A cysteine, set in a loop and followed directly by a proline, is the most distinctive residue at this site on a UPF0033 domain-containing protein from Catenovulum. The rest of the site is helical. The binder is a nanobody, numbered sequentially along its chain rather than by an antibody scheme.

Target sequence: MEIDQFIDAVGLACPMPILKFKQNTKTLATGSIVKVTTSDPDSVNDFNAYSKHKGYRIIDRSVGSNLFEFIIQI

Starting nanobody: EVQLLESGGGLVQAGDSLRLSCAASGRTFDILVMGWFRQAPGKEREFVAAIIVATGSSYYADSVKGRFTISRDNAKNTVYLQMNSLKPEDTAIYYCAAILPDGDRDGDFEAQFEYWGQGTQVTVSS

In silico complex, binder last:
């Protein structure tokens, strides 16, 4: 799977990862594949809810103790 | 554009509760985050609470956790700050602020907020 953009949000407290994602993806074409890495556990719920609200598809999700990764198709 | 109007401030005694409201008008469909900041006399403005409008996810400064609750009424484009167990150190002007999705702002979390209300005074006497 080809990733069109990587977003590193490690070290950012919620809700900053969502804001960074929004800002970095506003010019990407529909269907683009974005990988986001976060470290705040609250980001899991935020990305689930934000993706549902926007109609984005979460293709993959990885949950570690302090490292979270999302692959999202916008 | 968005306009924000705070209400609900006043003078209360330590231990009392108070609820602030922030009514948003204008281009409100797009508001991503609403939040509360406060500024005490002689101090820098500080973060209090924020909510992601679409999801209801809420975030608090350590100094208010367990005492303050932010909530929303999307039908009225209004957010609330329920302040319980108030202390004299909570005395400040409380500002409502908003982040819209199409903003492109650098800086820390506070710098992301594009729209600000004029503030409402909360005074907590001992």
């Amino acid at each position: 799977m080809e990733i069109d953009q990587f977003i590193d949000a490690v070290g950012l407290a919620c809700p900053m990862p969502i804001l960074k994602f929004k800002q970095n993806t506003k010019t990407l074409a529909t269907g683009s594949i974005v990988k986001v890495t976060t470290s705040d556990p609250d980001s899991v719920n935020d990305f689930n809810a934000y993706s549902k609200h926007k109609g984005y598809r979460i293709i993959d999700r990885s949950v570690g103790s302090n490292l979270f990764e999302f692959i999202i198709q916008i | 554009e968005v306009q924000l109007l705070e209400s609900g401030g006043g003078l209360v005694q330590a231990g009392d509760s108070l609820r602030l409201s922030c009514a948003a008008s204008g281009r409100t469909f797009d508001i991503l985050v609403m939040g509360w900041f406060r500024q005490a006399p002689g101090k820098e403005r500080e973060f209090v609470a924020a909510i992601i409008v679409a999801t209801g996810s809420s975030y608090y400064a350590d100094s208010v956790k367990g005492r303050f609750t932010i909530s929303r009424d999307n039908a009225k484009n209004t957010v609330y700050l329920q302040m319980n167990s108030l202390k004299p150190e909570d005395t400040a002007i409380y500002y409502c602020a908003a982040i819209l999705p199409d903003g492109d702002r650098d800086g820390d979390f506070e710098a992301q907020f594009e729209y600000w209300g004029q503030g409402t005074q909360v005074t907590v006497s001992s």

Every structure and every change in binding described here is computed, and none has been measured. Each candidate makes one or more replacements in the incumbent, the best design so far, and is compared with it. The first incumbent is the starting nanobody, which has no reliable modelled position on the target.

The first candidate carries S57A+F109P, in CDR2 and CDR3 respectively. Neither original residue can be assigned a target partner. Is this variant predicted to gain or lose affinity?

Result: It loses predicted affinity, and the starting design stays. The candidate has no dependable placement either, so contacts cannot explain the loss or divide it between the replacements.

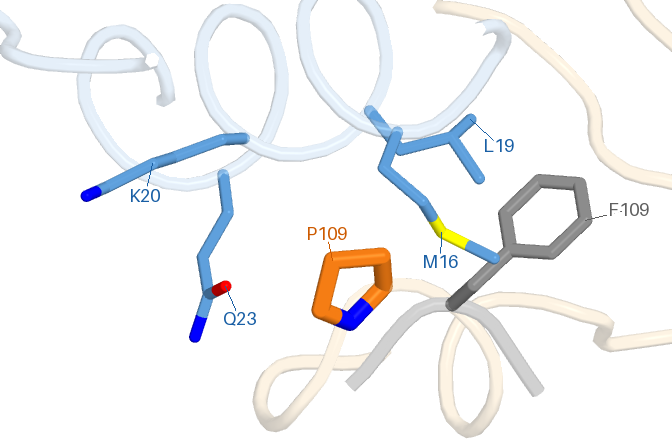
F109P, with the old binder laid onto the new pose, near target Met16, Leu19, Lys20 and Gln23; in close-ups the old side chain is gray, the new one orange and the target's residues blue. The close-ups each come from a single predicted structure, whose polar contacts are dashed; the text counts only contacts that most of the models share.

Y59T exchanges a CDR2 tyrosine, also without assignable contacts, for a small branched residue. What is your best estimate: does it strengthen, weaken or preserve binding?

Result: It strengthens binding greatly, by this estimate, and the candidate becomes the incumbent. The nanobody now takes a defined position, with Thr59 against target Cys14. The tyrosine ring may have been too bulky to let CDR2 settle beside that loop.

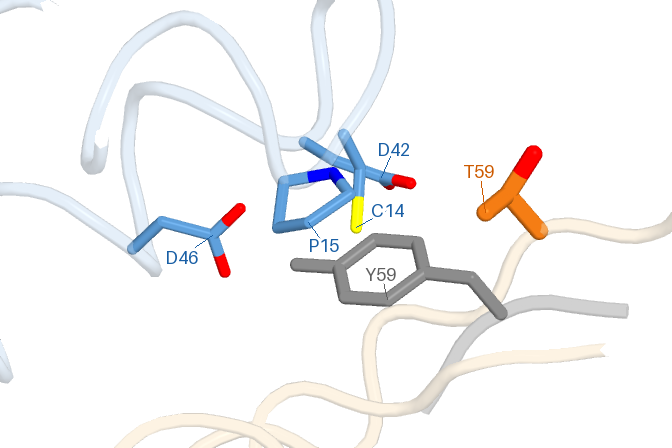
Y59T, with target Cys14, Pro15, Asp42 and Asp46.

Binder Ser57 in CDR2 lies against target Cys14 and Asp42 and hydrogen-bonds to Asp46. S57T adds a methyl group while keeping a hydroxyl. How would you characterise the predicted outcome?

Result: Impaired binding in the model, so serine stays. Thr57 keeps the same contacts, hydrogen bond included, but nearby binder Thr55 stops resting against Asp46. The extra methyl probably crowds a snug spot and nudges the loop.

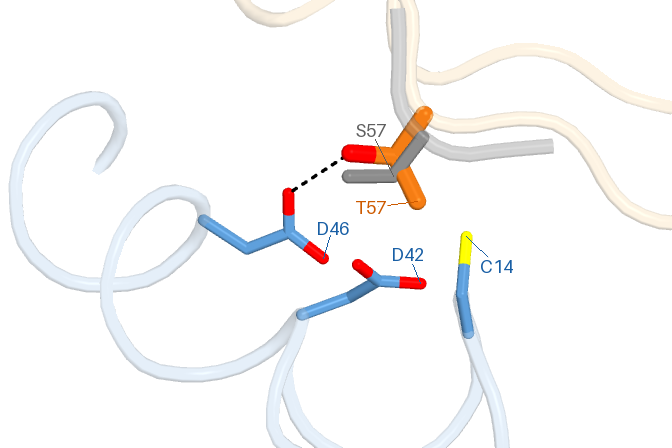
S57T, with target Cys14, Asp42 and Asp46.

I99M puts a longer, unbranched side chain in CDR3, where the isoleucine leans on target Leu19. Is it expected to weaken binding?

Result: Yes, the predicted loss is large, and Ile99 is retained. The nanobody can no longer be placed reliably. Both residues are hydrophobic, so isoleucine's compact, stiffer shape may be what matters, though there is no trustworthy structure to check this against.

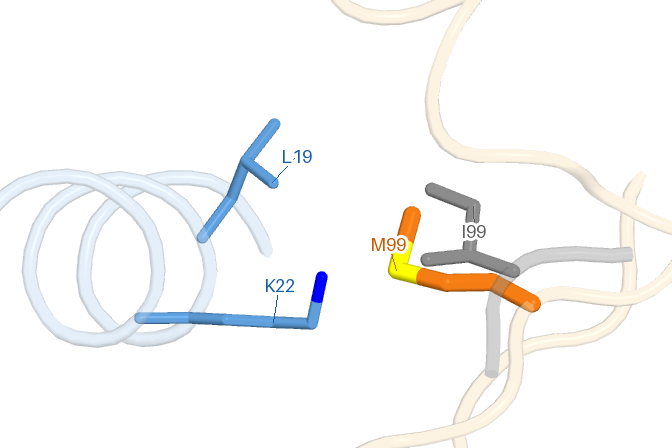
I99M, with target Leu19 and Lys22.

In F29Y+F109L, the binder's CDR1 Phe29 has no lasting contact with the target, while its CDR3 Phe109 covers target Pro15, Met16 and Leu19. How does the pair change predicted binding?

Result: It boosts predicted binding, and both replacements are carried forward. Tyr29 still makes no stable contact, and Leu109 touches Pro15 and Met16 but not Leu19. These contacts do not account for the gain, and neither replacement can be credited alone.

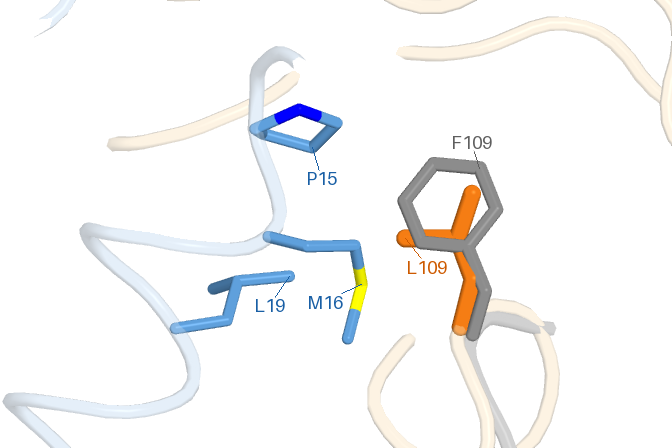
F109L, with target Pro15, Met16 and Leu19.

Binder Val33 in CDR1 rests on target Pro15, and V33F puts an aromatic ring there. In the computational model, does this tighten or loosen the complex?

Result: It loosens the modelled complex considerably, so Val33 stays. Phe33 reaches Ile18 and Leu19 as well as Pro15, but other binder residues pay for it: Leu32 loses Ile18, Asp106 loses Gln23 and Leu109 loses Pro15. The ring seems to act as a wedge, gaining contacts while displacing its neighbours.

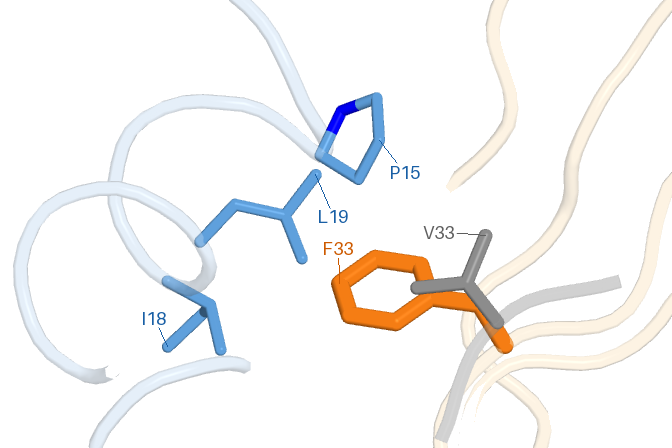
V33F, with target Pro15, Ile18 and Leu19.

Binder Pro101 in CDR3 only grazes target Lys22, Tyr50, His53 and Lys54. Is the P101F variant predicted to gain or lose affinity compared with the incumbent?

Result: It gains a great deal of predicted affinity and takes over as the incumbent. Phe101 sits against Tyr50 and His53, and binder Gln112 acquires a hydrogen bond to target Gln23. The phenyl ring probably fills space beside the target's aromatic side chains that proline left open. Removing proline's backbone constraint may also help CDR3 adjust.

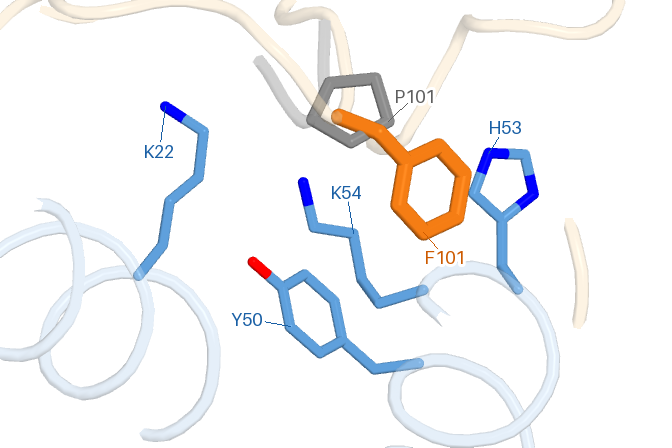
P101F, with target Lys22, Tyr50, His53 and Lys54.

L32F+F101P places a ring in CDR1 and returns proline to CDR3. Beforehand, binder Leu32 touches target Ile18 and Tyr50, and Phe101 touches Tyr50 and His53. Would you estimate that the pair strengthens, weakens or preserves binding?

Result: It weakens binding sharply, by this estimate, and neither replacement is kept. Phe32 has the same partners as leucine. Pro101 meets Tyr50, His53 and Lys54 and makes a backbone hydrogen bond to Tyr50, while binder Thr59 leaves Cys14. Given the previous candidate, losing Phe101 is a likely contributor, but the effect of L32F alone is unknown.

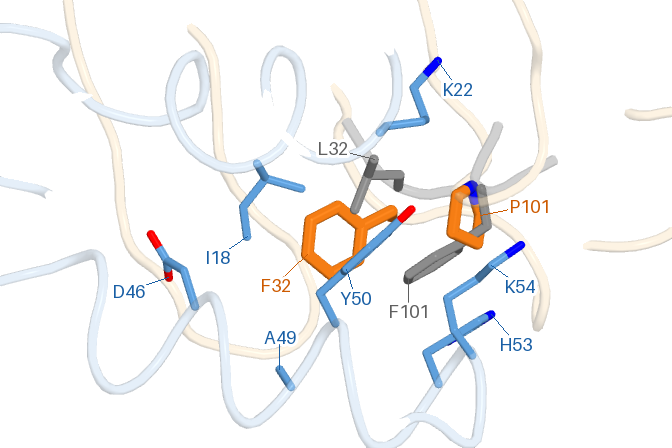
L32F+F101P, with target Ile18, Lys22, Asp46, Ala49, Tyr50, His53 and Lys54.

S57F replaces the binder serine that adjoins target Cys14 and Asp42 and hydrogen-bonds to Asp46. How would you characterise its computed effect?

Result: Severely impaired binding in the model, and the incumbent stands. Phe57 still meets Cys14 and Asp42 but has no hydroxyl to offer Asp46. Binder Leu32 and Val33 also part from Ile18 and Pro15, and Gln112 loses its bond to Gln23. Bulk here appears to shift the whole nanobody, with the missing hydrogen bond probably adding to the cost.

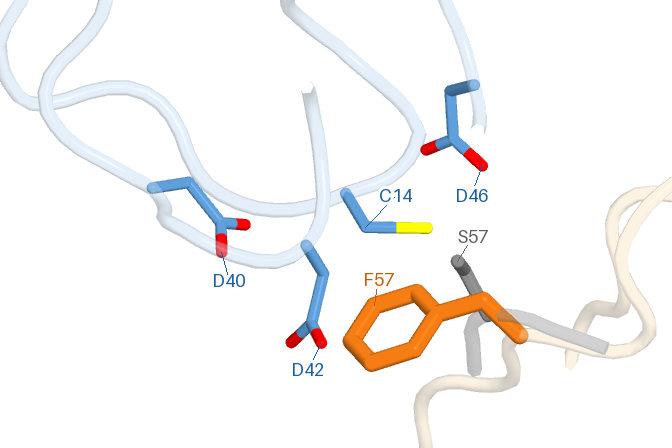
S57F, with target Cys14, Asp40, Asp42 and Asp46.

Next door in CDR2, binder Ser58 only brushes target Cys14 and Asp42. Is S58Y expected to weaken binding?

Result: No, predicted binding looks unaffected, and the incumbent keeps its serine. Tyr58 merely skims Cys14, which suggests that this side chain points mostly away from the target. Binder Gln112 loses its hydrogen bond to Gln23 at no evident cost.

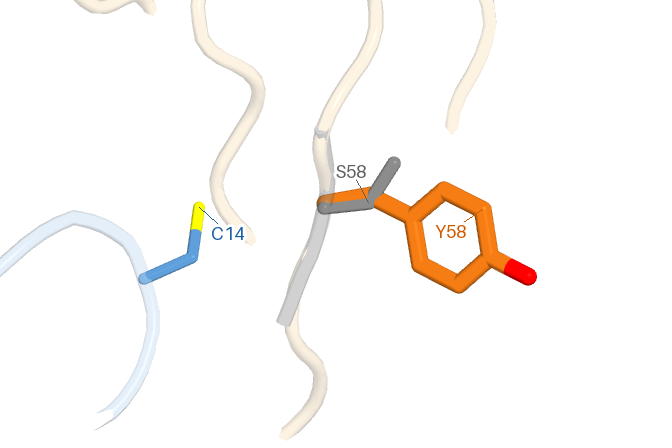
S58Y, with target Cys14.

V33L lengthens the binder valine that sits on target Pro15 by one carbon. Briefly, what does it do to predicted binding?

Result: It leaves predicted binding about as it is, so valine remains. Leu33 keeps the Pro15 contact, although binder Leu109 slips off Met16. The position seems to have room for a somewhat larger aliphatic group, though not for phenylalanine's rigid ring.

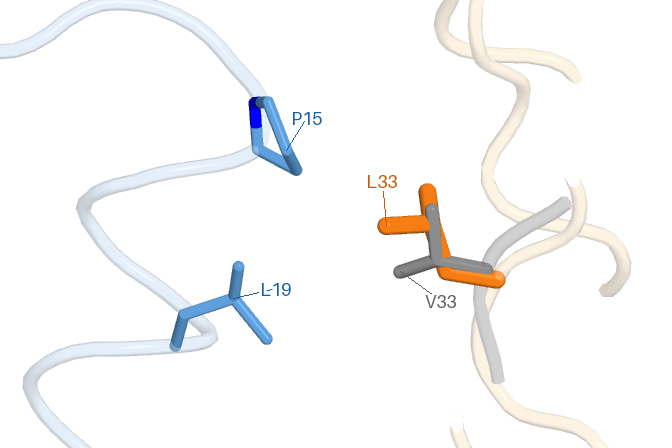
V33L, with target Pro15 and Leu19.

S58D introduces a negative charge where the binder's serine makes glancing contact with target Cys14 and Asp42. Does the modelled complex tighten or loosen?

Result: Neither; it is essentially unchanged, and the replacement is not adopted. Asp58 stays on the fringe of the same residues. Repulsion from Asp42 might be expected, but the side chain is probably too exposed to solvent for that to matter.

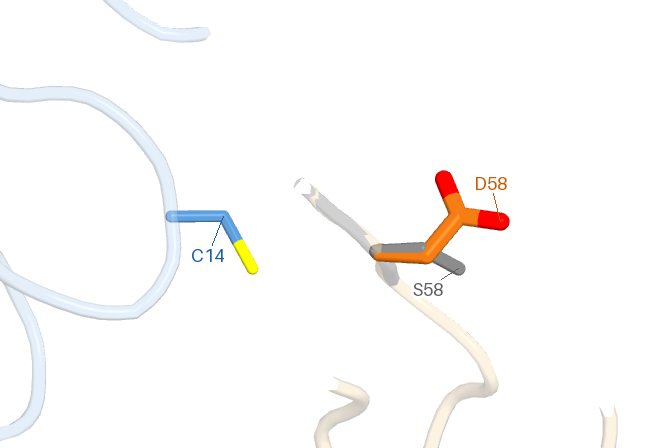
S58D, with target Cys14.

In the incumbent, binder Leu109 touches only target Met16. L109F restores the starting residue. Is this variant predicted to gain or lose affinity?

Result: Neither; predicted affinity is roughly conserved, and leucine stays. Phe109 spreads over Pro15, Met16 and Leu19, and target Gln23 trades its hydrogen bond with binder Gln112 for one with Asp106. Either hydrophobic residue seems adequate here, so the earlier gain from F29Y+F109L cannot safely be assigned to leucine.

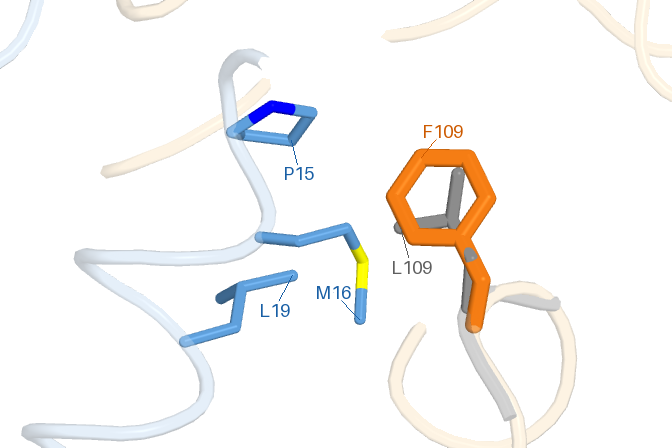
L109F, with target Pro15, Met16 and Leu19.

Binder Asp106 in CDR3 forms a salt bridge with target Lys26, and D106W swaps it for a large, uncharged side chain. What is your best estimate of the effect on binding?

Result: It preserves binding, by this estimate, and the incumbent is unchanged. Trp106 gives up the salt bridge and lies against Gln23. The new contact may offset the loss, or the charge pair may contribute little, as is common for solvent-exposed salt bridges.

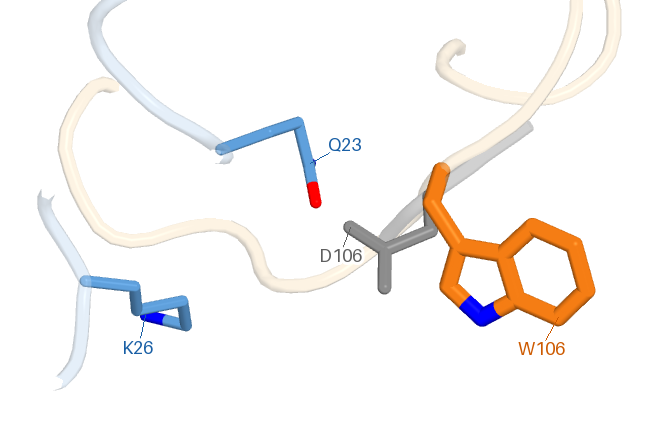
D106W, with target Gln23 and Lys26.

L109D puts a carboxylate where the binder's leucine meets target Met16. How would you characterise the predicted outcome?

Result: Impaired binding in the model, so Leu109 is kept. Asp109 still touches Met16, and binder Asp104 gains a salt bridge with Lys26, yet that is not enough. The likely cost is stripping water from a charged group beside a nonpolar patch that accepts leucine and phenylalanine alike.

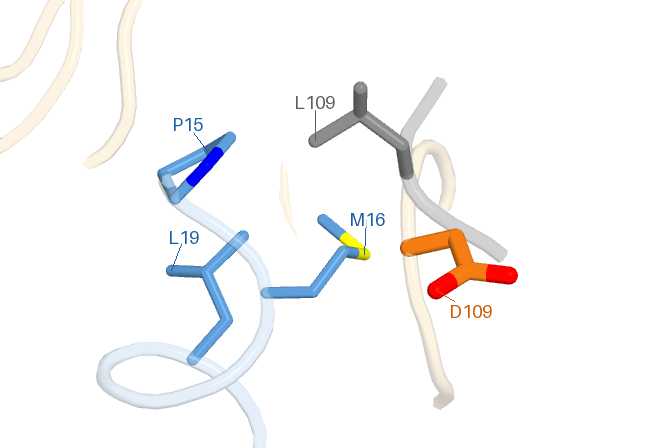
L109D, with target Pro15, Met16 and Leu19.

S57Y offers both a ring and a hydroxyl in place of binder Ser57, which contacts target Cys14 and Asp42 and hydrogen-bonds to Asp46. Is it expected to weaken binding?

Result: Yes, predicted binding falls, and serine stays. Tyr57 touches Cys14, Asp40, Asp42, Ser43 and Asp46, and its hydrogen bond goes to Asp40 instead of Asp46. As with Phe57, binder Leu32 and Val33 lose Ile18 and Pro15. Threonine, phenylalanine and tyrosine all exceed serine in size and all disturb contacts elsewhere, which points to limited room.

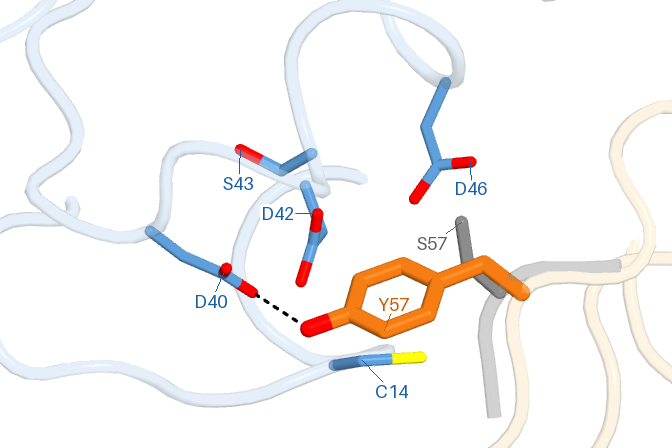
S57Y, with target Cys14, Asp40, Asp42, Ser43 and Asp46.

The best design overall is therefore the incumbent, carrying F29Y+Y59T+P101F+F109L. It is predicted to bind far better than the starting nanobody, with a confidently modelled interface.

Final nanobody: EVQLLESGGGLVQAGDSLRLSCAASGRTYDILVMGWFRQAPGKEREFVAAIIVATGSSTYADSVKGRFTISRDNAKNTVYLQMNSLKPEDTAIYYCAAILFDGDRDGDLEAQFEYWGQGTQVTVSS

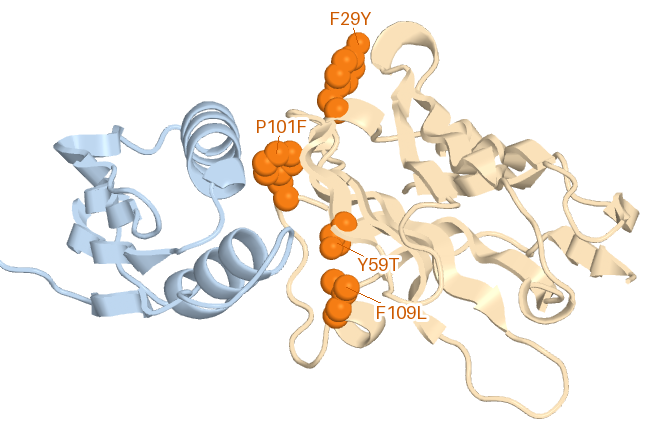
The whole final complex, with the target pale blue, the binder pale orange and the side chains that differ from the start as orange spheres.

Against this target, the predictions favor compact CDR2 residues around Cys14 and Asp46: threonine rather than tyrosine at binder position 59, and serine at 57, small enough to fit and able to hydrogen-bond to Asp46. Binder Ile52 and Thr55, never varied, complete that patch.

Across target Pro15, Met16, Ile18 and Leu19, they favor hydrophobic side chains of matching shape: Leu32, valine or leucine at 33, isoleucine at 99, and leucine or phenylalanine at 109. The place where a ring clearly pays is binder position 101, against target Tyr50 and His53. CDR3 also makes polar links to target Lys22, Gln23 and Lys26, though the Asp106 salt bridge and Gln112 hydrogen bond look replaceable, and position 58 tolerates both bulk and charge.

The predictions argue against enlarging binder Ser57, and against phenylalanine at 33, methionine at 99, proline at 101 and aspartate at 109. Above all, they disfavor a side chain that gains contacts by pushing the rest of the interface apart.